# A helical minibinder against a Mesorhizobium invasion associated locus B protein

A tryptophan on a β-strand, with aromatic, polar and charged neighbors, marks the site addressed here on an invasion associated locus B family protein from an unclassified Mesorhizobium. All structures and binding outcomes are predictions, with no measurements behind them.

Target sequence, possibly one domain of the protein: MGIKSVGAGIACLLVSTTWVQAAPRLLSRHGAWGVYSYRADTTRCYVLSVPVSKLPAGVDHGENFVTVSRTPVEEQPEAIMGYRLKPGSNINVVIADQRFSMFTQDNKAWLQNAGEDRSMISAMRAGSNMKLFATSWRGTQTQYVYSLMGLSAALQASSACK

Starting minibinder, 90 residues: DNEFLREMLLDEIFRAVRVRAFKLLKRLKAKYGNDREAVRKAFEERYDELMREVVAEKVISGFDEEELFEEFKEKSGLEKMEILFNIVMK

A model of the two together, with the target as the first chain:
Amino acid sequence: MGIKSVGAGIACLLVSTTWVQAAPRLLSRHGAWGVYSYRADTTRCYVLSVPVSKLPAGVDHGENFVTVSRTPVEEQPEAIMGYRLKPGSNINVVIADQRFSMFTQDNKAWLQNAGEDRSMISAMRAGSNMKLFATSWRGTQTQYVYSLMGLSAALQASSACK
Amino acid sequence: DNEFLREMLLDEIFRAVRVRAFKLLKRLKAKYGNDREAVRKAFEERYDELMREVVAEKVISGFDEEELFEEFKEKSGLEKMEILFNIVMK
């Protein structure tokens, strides 16, 4: 009876299938930034980091990210919060002495146009830290610090993903 | 269907819709000037078709176009363009 052997092999294969091919794959890390790829109509890449600090302390922030995706024409930053943002609020971004405002929808935020995308990316490449100030749908004011260490190397690596 | 890919696709659609909505609002402001009601009404009449055009262009294999449009419209209805409207009309 090969039932025990077949069952064990099948169980191992079934566990393997729980990580789906469509999920993003980490290609490399550069300081605080990971380079990820995923398969859509073509292979696409983006870079991602998580906060090094979150305020207020003792509050469930969920999972929070900043990504920079690569399009054919530009690098596009996006903030992703672990909660819904207050409708009509903006996320304020501070990098050194520069400030940016990201418009929000649900749990995500973007800059208003390509010119602002390029300006923020330039500030991010030149900076050491980035602070985000947000307002949750309940009115809680939240703050996040991201390290910009390794971002330029990560962006360079992601450009080879075409 | 793949939840990660759906999220990425909806984001791409939203950004493209916002770009086209911005251009449309600028044209309407040029036509109607500071008449906010006229600009808003004209935009509202065109927004559904604008969303459909972008969804049709961005949809990829594995996703149903009509389902994607309905999900996008639910999340990104006319109210979500209010910030953009105010930027143009300032």

The binder's helix 1 lies across the site. Its F14 and R15 rest against the tryptophan, target W110, while its F4, L5 and M8 gather around target Y38. Helix 3 reaches target Q105. Each mutant is made from and compared with the template, meaning the best design so far. All mutations are in the binder, and target residues are identified as such.

## Helix 1 and the target's aromatic residues

M8Q/R18E changes a methionine lying against target Y38 and an arginine against target F103 and Q112. The pair is predicted to impair binding. The mutant has no reliable placement, so its contacts are unknown. Reduced hydrophobic cover on the tyrosine, or a new negative charge near target D117, could be responsible.

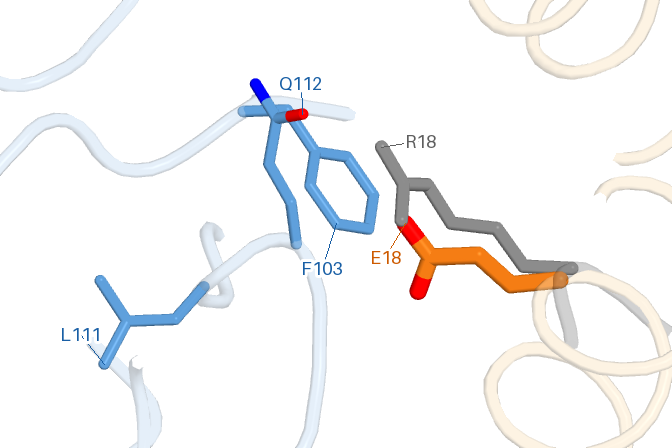
R18E laid onto the template's pose, with the old side chain in gray, the new one in orange and target F103, L111 and Q112 in blue. Only one of the repeated predictions is pictured each time, with dashes for its possible hydrogen bonds; only those that persist from model to model count as bonds in the text.

F4Y/R15K alters the ring that touches target P24, Y38 and Y46, and the arginine that hydrogen-bonds to target Q76, leans on target W110 and pairs with target D117. This mutant is a poorer predicted binder, and its position is uncertain. Both changes are conservative, but the added hydroxyl may be awkward to bury, and lysine lacks arginine's flat, multiply hydrogen-bonding tip.

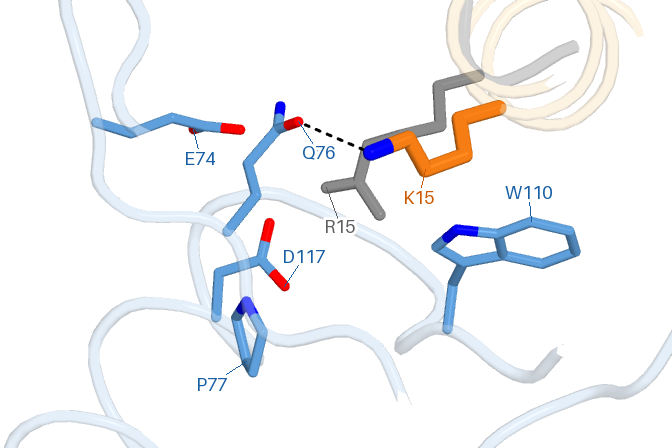
R15K beside target Q76, W110 and D117.

R15P/R18K replaces both arginines, which together span target Q76, F103, W110, Q112 and D117. Computed binding goes down, and no dependable complex emerges. Proline probably disturbs helix 1 as well as removing a salt bridge, although the lysine may also contribute.

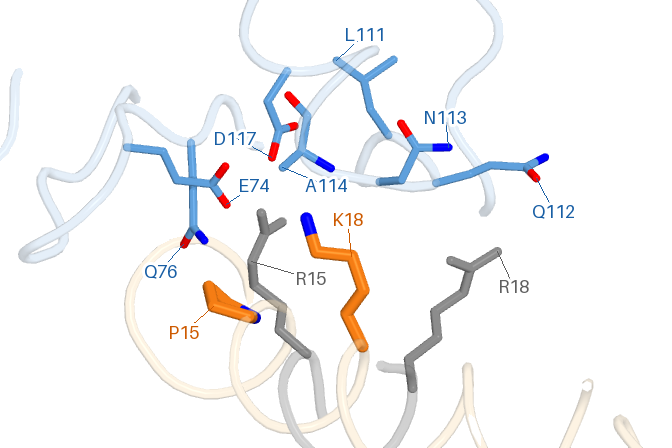
R15P/R18K laid onto the template's pose, near target Q76, Q112 and D117.

F4W/K75S enlarges the ring beside target P24, Y38 and Y46 and shortens a helix 3 residue whose backbone hydrogen-bonds to target Q105. The result is a predicted loss, so the starting design remains the template. With the binding mode unresolved, crowding by the larger indole is only one possible cause.

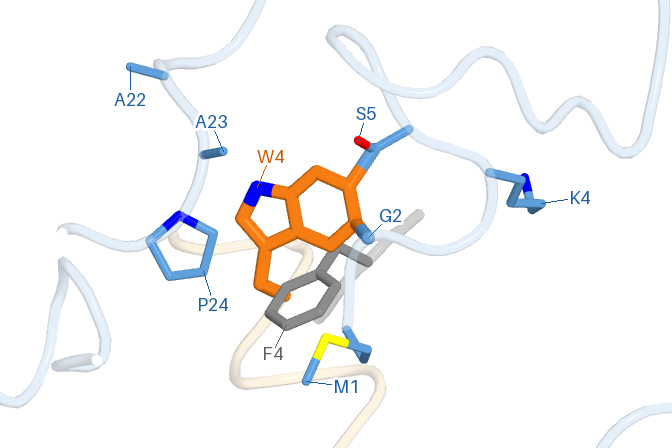
F4W near target A22, A23 and P24.

## Helix 3 and the binder's loops

S61E/L78P/K90R changes two loop residues and a helix 3 leucine, none in steady contact with the target. Computed binding rises sharply, and all three mutations enter the template. The new residues also lack steady contacts, but the binder shifts. R15 trades its salt bridge with target D117 for one with target E78, R18 takes over target D117, and M8 reaches target Y46. D11 loses its packing against target K108, and F14 leaves target Q105. The benefit seems indirect, perhaps because proline reshapes helix 3 and lets each arginine find an acidic partner, but no single mutation can be credited.

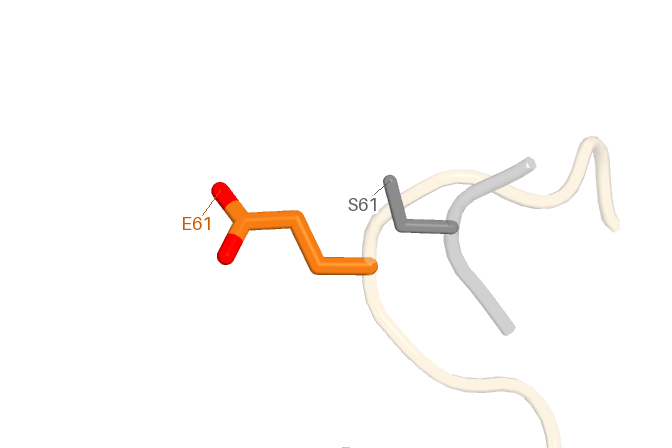
S61E, with no target residue close enough to be drawn.

A30E/K80L pairs a helix 1 position outside the interface with a lysine that touches and hydrogen-bonds to target Q105. The modelled interface improves, and both mutations are kept. L80 now lies against target F103, a ring that plausibly suits a nonpolar side chain, although E30 may also matter. R18 gains target Q76 and A114, R15 bonds to target Q76 through its backbone instead, and F22 leaves target F103 and Q112.

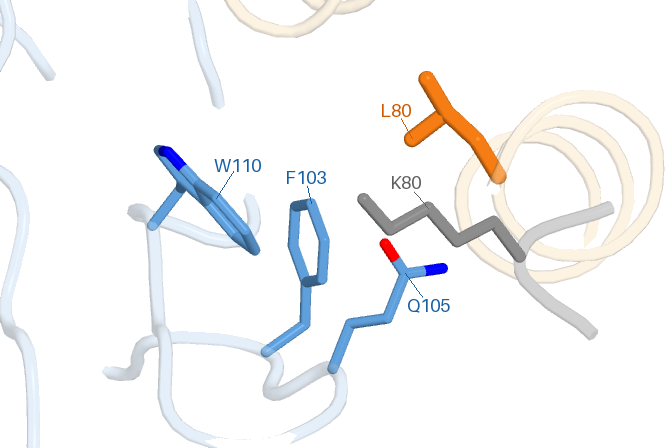
K80L with target F103, Q105 and W110.

## The salt bridges and their surroundings

E12F/K75I/E79R replaces the salt-bridge partner of target R44, a lysine that grazes target Q105, and a glutamate hydrogen-bonded to that same glutamine. A large predicted loss follows, with no trustworthy docking. Phenylalanine cannot balance the target arginine's charge, which offers one explanation, and the charge reversal at binder position 79 offers another.

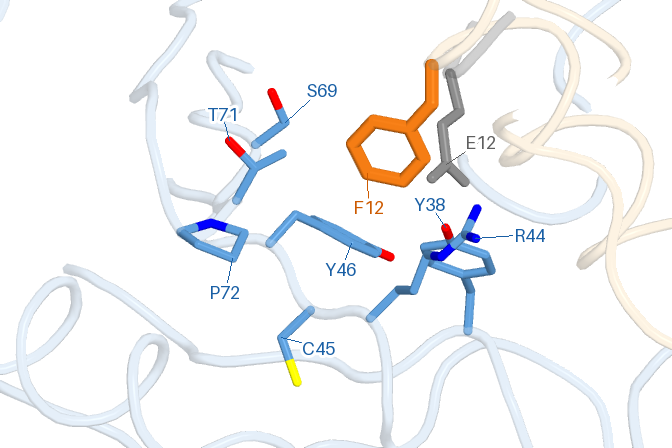
E12F among target Y38, R44 and Y46.

N34D/V54I alters a loop residue and a helix 2 residue, neither with a lasting target contact. It is predicted to improve binding and becomes the template. Both positions stay outside the interface. Elsewhere, F22 regains target Q112, L84 meets target F103, and R15 returns to its earlier hydrogen bond with target Q76, while R18 releases target Q76 and A114. The contacts do not explain how these mutations act.

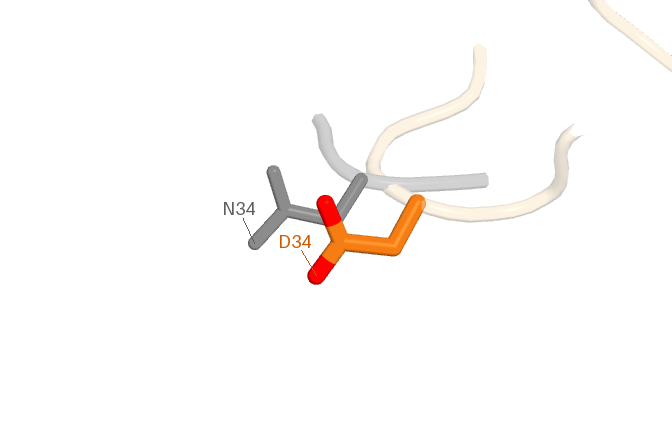
N34D, with no target residue near enough to show.

E12K/R18Y/E79D reverses the charge facing target R44 and shortens the glutamate against target Q105. It also removes R18, which now rests on target F103 and W110, hydrogen-bonds to the backbone of target L111 and pairs with target D117. The mutant is a far poorer predicted binder and cannot be placed with confidence. Lysine probably repels the target arginine, and tyrosine cannot replace the salt bridge at position 18.

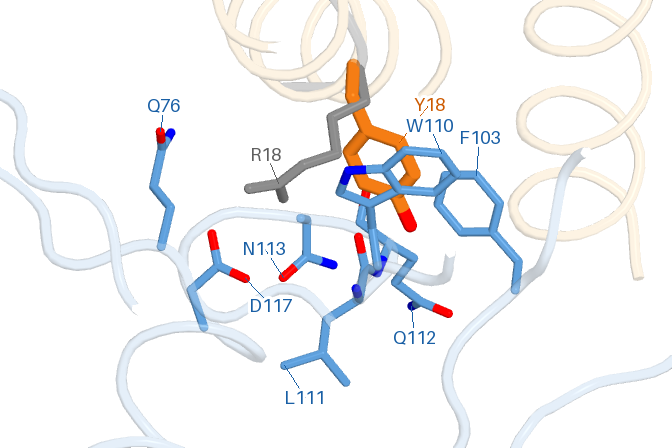
R18Y laid onto the template's pose, with target F103, W110, L111 and D117.

E12M/L84I changes the partner of target R44 and a leucine touching target F103. Computed binding falls steeply, leaving the new contacts undefined. Aromatic, basic and now flexible nonpolar replacements of E12 all accompany large losses, which suggests that its negative charge matters, though none is tested alone.

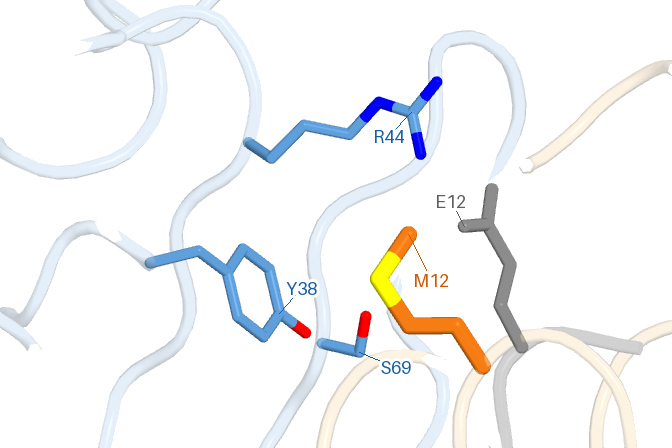
E12M beside target Y38, R44 and S69.

## Around target F103 and the L111–N113 loop

R18S/F22M/L80E alters the arginine linking target F103, W110, L111 and D117, the ring against target Q112 and N113, and the leucine on target F103. The combination is predicted to impair binding severely, and no convincing arrangement is found. Serine is probably too short for the arginine's contacts, while glutamate would bring a charge against a nonpolar ring.

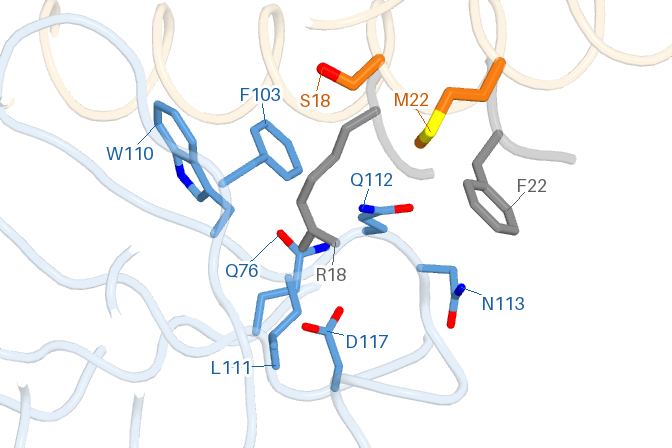
R18S/F22M with target F103, W110, Q112, N113 and D117.

V19I/L80A enlarges a valine that only brushes target Q76 and A114 and trims the leucine on target F103. The modelled interface deteriorates greatly, although the binder stays docked. I19 meets target N113 and A114, A80 touches target F103 and Q105, and I83 reaches target G88. E79 loses target Q105, to which S76 now bonds through its backbone. Alanine likely covers the target phenylalanine less well than leucine does, but the added bulk at position 19 may share the blame.

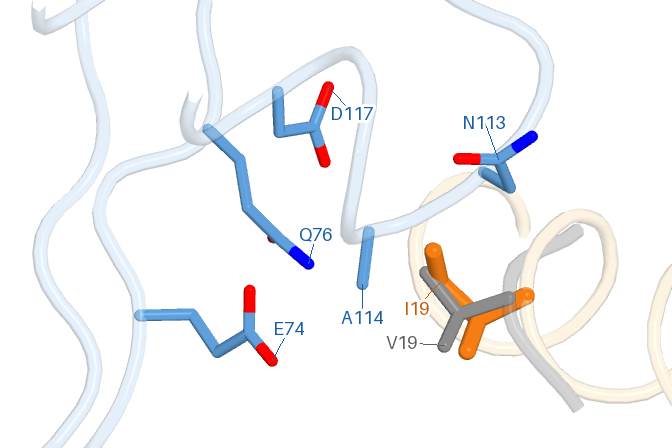
V19I near target Q76, N113 and A114.

R18S/I60L/I87V removes the arginine paired with target D117 and changes isoleucines touching target A40 and D41 (I60) and target Q112 (I87). The predicted loss is large, and the binder's location becomes unclear. Because the isoleucine substitutions are chemically mild, loss of the arginine's network is the likeliest cause.

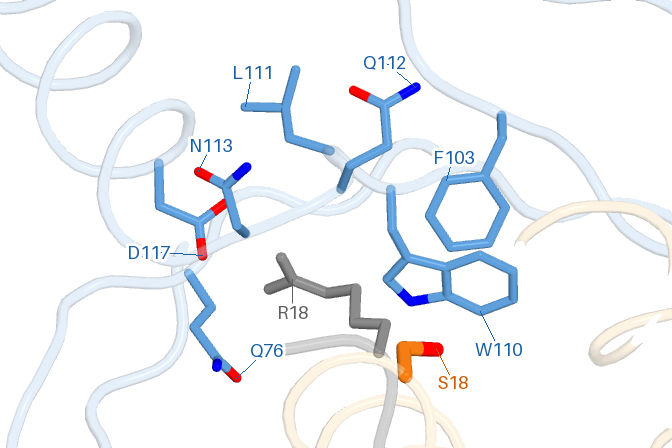
R18S facing target F103, W110, L111 and D117.

## The start of helix 1

L5K/D11I replaces a leucine against target Y38 and A40, and an aspartate that pairs with target K108 while sitting near the like-charged target E78. Computed binding drops substantially. K5 only skims target R39, and I11 scarcely reaches target E78 and K108. E12 and R15 gain hydrogen bonds to target Y38 and S69, respectively, but M8 loses target Y46, and the hydrogen bonds from R15 to target Q76 and from S76 to target Q105 disappear. Any relief of charge repulsion appears outweighed by the lost packing and salt bridge.

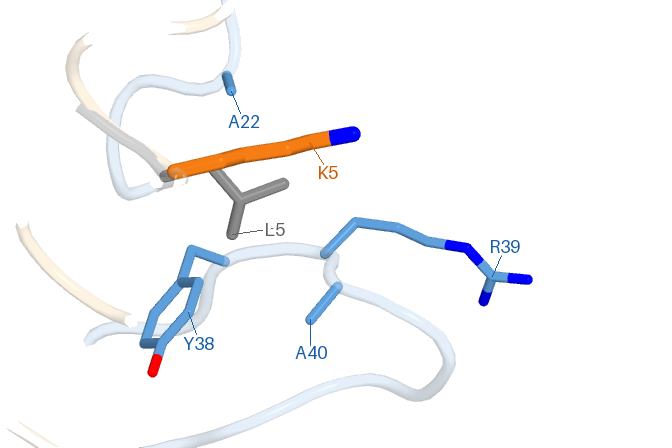
L5K with target A22, Y38, R39 and A40.

F4R/R18K exchanges the ring now against target A22, P24 and Y38, along with the arginine bonded to target L111 and D117. This is a much poorer predicted binder, with no well-defined complex. Arginine presumably suits the nonpolar patch badly, and lysine at position 18 may keep the charge without reproducing the hydrogen-bond geometry.

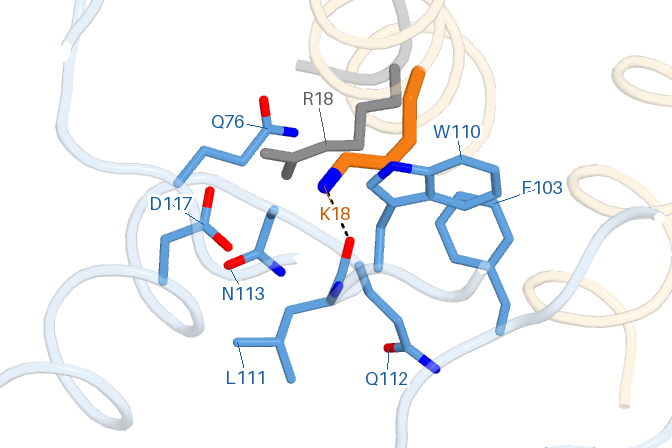
R18K beside target F103, W110, L111 and D117.

## The rim near target Q105 and A114

D1T/E79L changes the N-terminal residue, which has no steady contact, and the glutamate lying against target Q105. The pair is predicted to impair binding. L79 still touches the glutamine, while M8 loses target Y46. A polar neighbor may suit that amide better, but the contacts give no clear explanation.

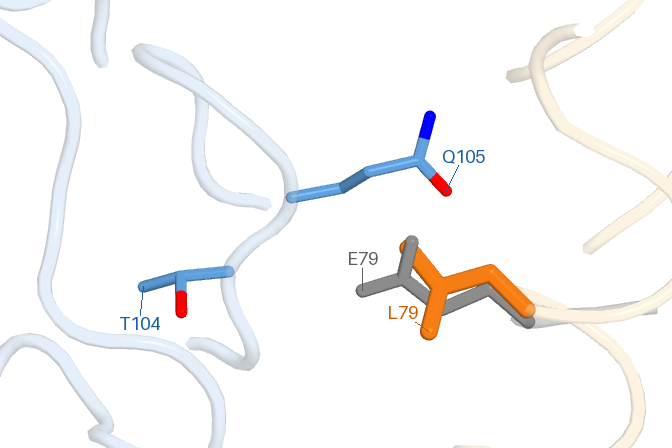
E79L next to target T104 and Q105.

V19L/F22H alters the valine at the fringe of target Q76 and A114 and the ring on target Q112 and N113. The modelled interface deteriorates. L19 settles against target Q76, and H22 touches target A114. R18 gains contacts with both of those target residues, and R15 switches to a backbone hydrogen bond with target Q76. Both enlargements of V19 accompany losses, hinting at limited room, although histidine's departure from the target loop could also be responsible.

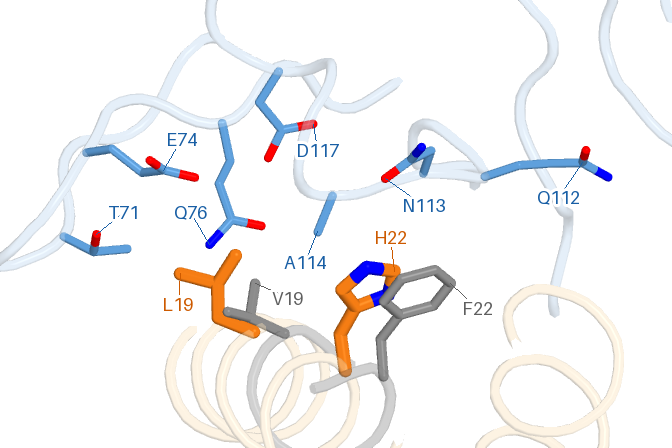
V19L/F22H with target Q76, Q112, N113 and A114.

## The whole interface

The best design overall carries A30E/N34D/V54I/S61E/L78P/K80L/K90R. It is a far better predicted binder than the starting design, and its interface is modelled with confidence. Of the mutated residues, only L80 steadily touches the target.

Final sequence: DNEFLREMLLDEIFRAVRVRAFKLLKRLKEKYGDDREAVRKAFEERYDELMREIVAEKVIEGFDEEELFEEFKEKSGPELMEILFNIVMR

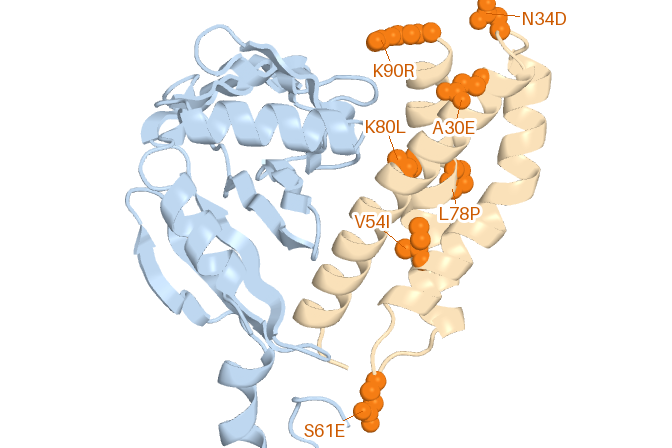
The final complex, with the target in pale blue, the binder in pale orange and side chains that differ from the start as orange spheres.

The predictions favor a helix that combines nonpolar packing with matched charges. Binder F4, L5 and M8 cover the patch around target Y38, and F14 lies against target F103, Q105 and W110. Acidic residues at positions 11 and 12 pair with target K108 and R44, while arginines at 15 and 18 pair with target E78 and D117 and add hydrogen bonds. On helix 3, the favored arrangement places aliphatic L80, I83 and L84 around target F103, with polar S76 and E79 beside target Q105. Positions outside the interface are also worth varying, since they can shift the modelled contacts.

Every mutant combines mutations, so preferences at single positions remain inferences. Within that limit, the predictions argue against removing the acid at 12, replacing either arginine even with lysine, putting proline at 15, exchanging F4 or F22, or enlarging V19. They favor keeping charge away from positions 4, 5 and 80, with a leucine-sized nonpolar side chain at 80 to cover target F103.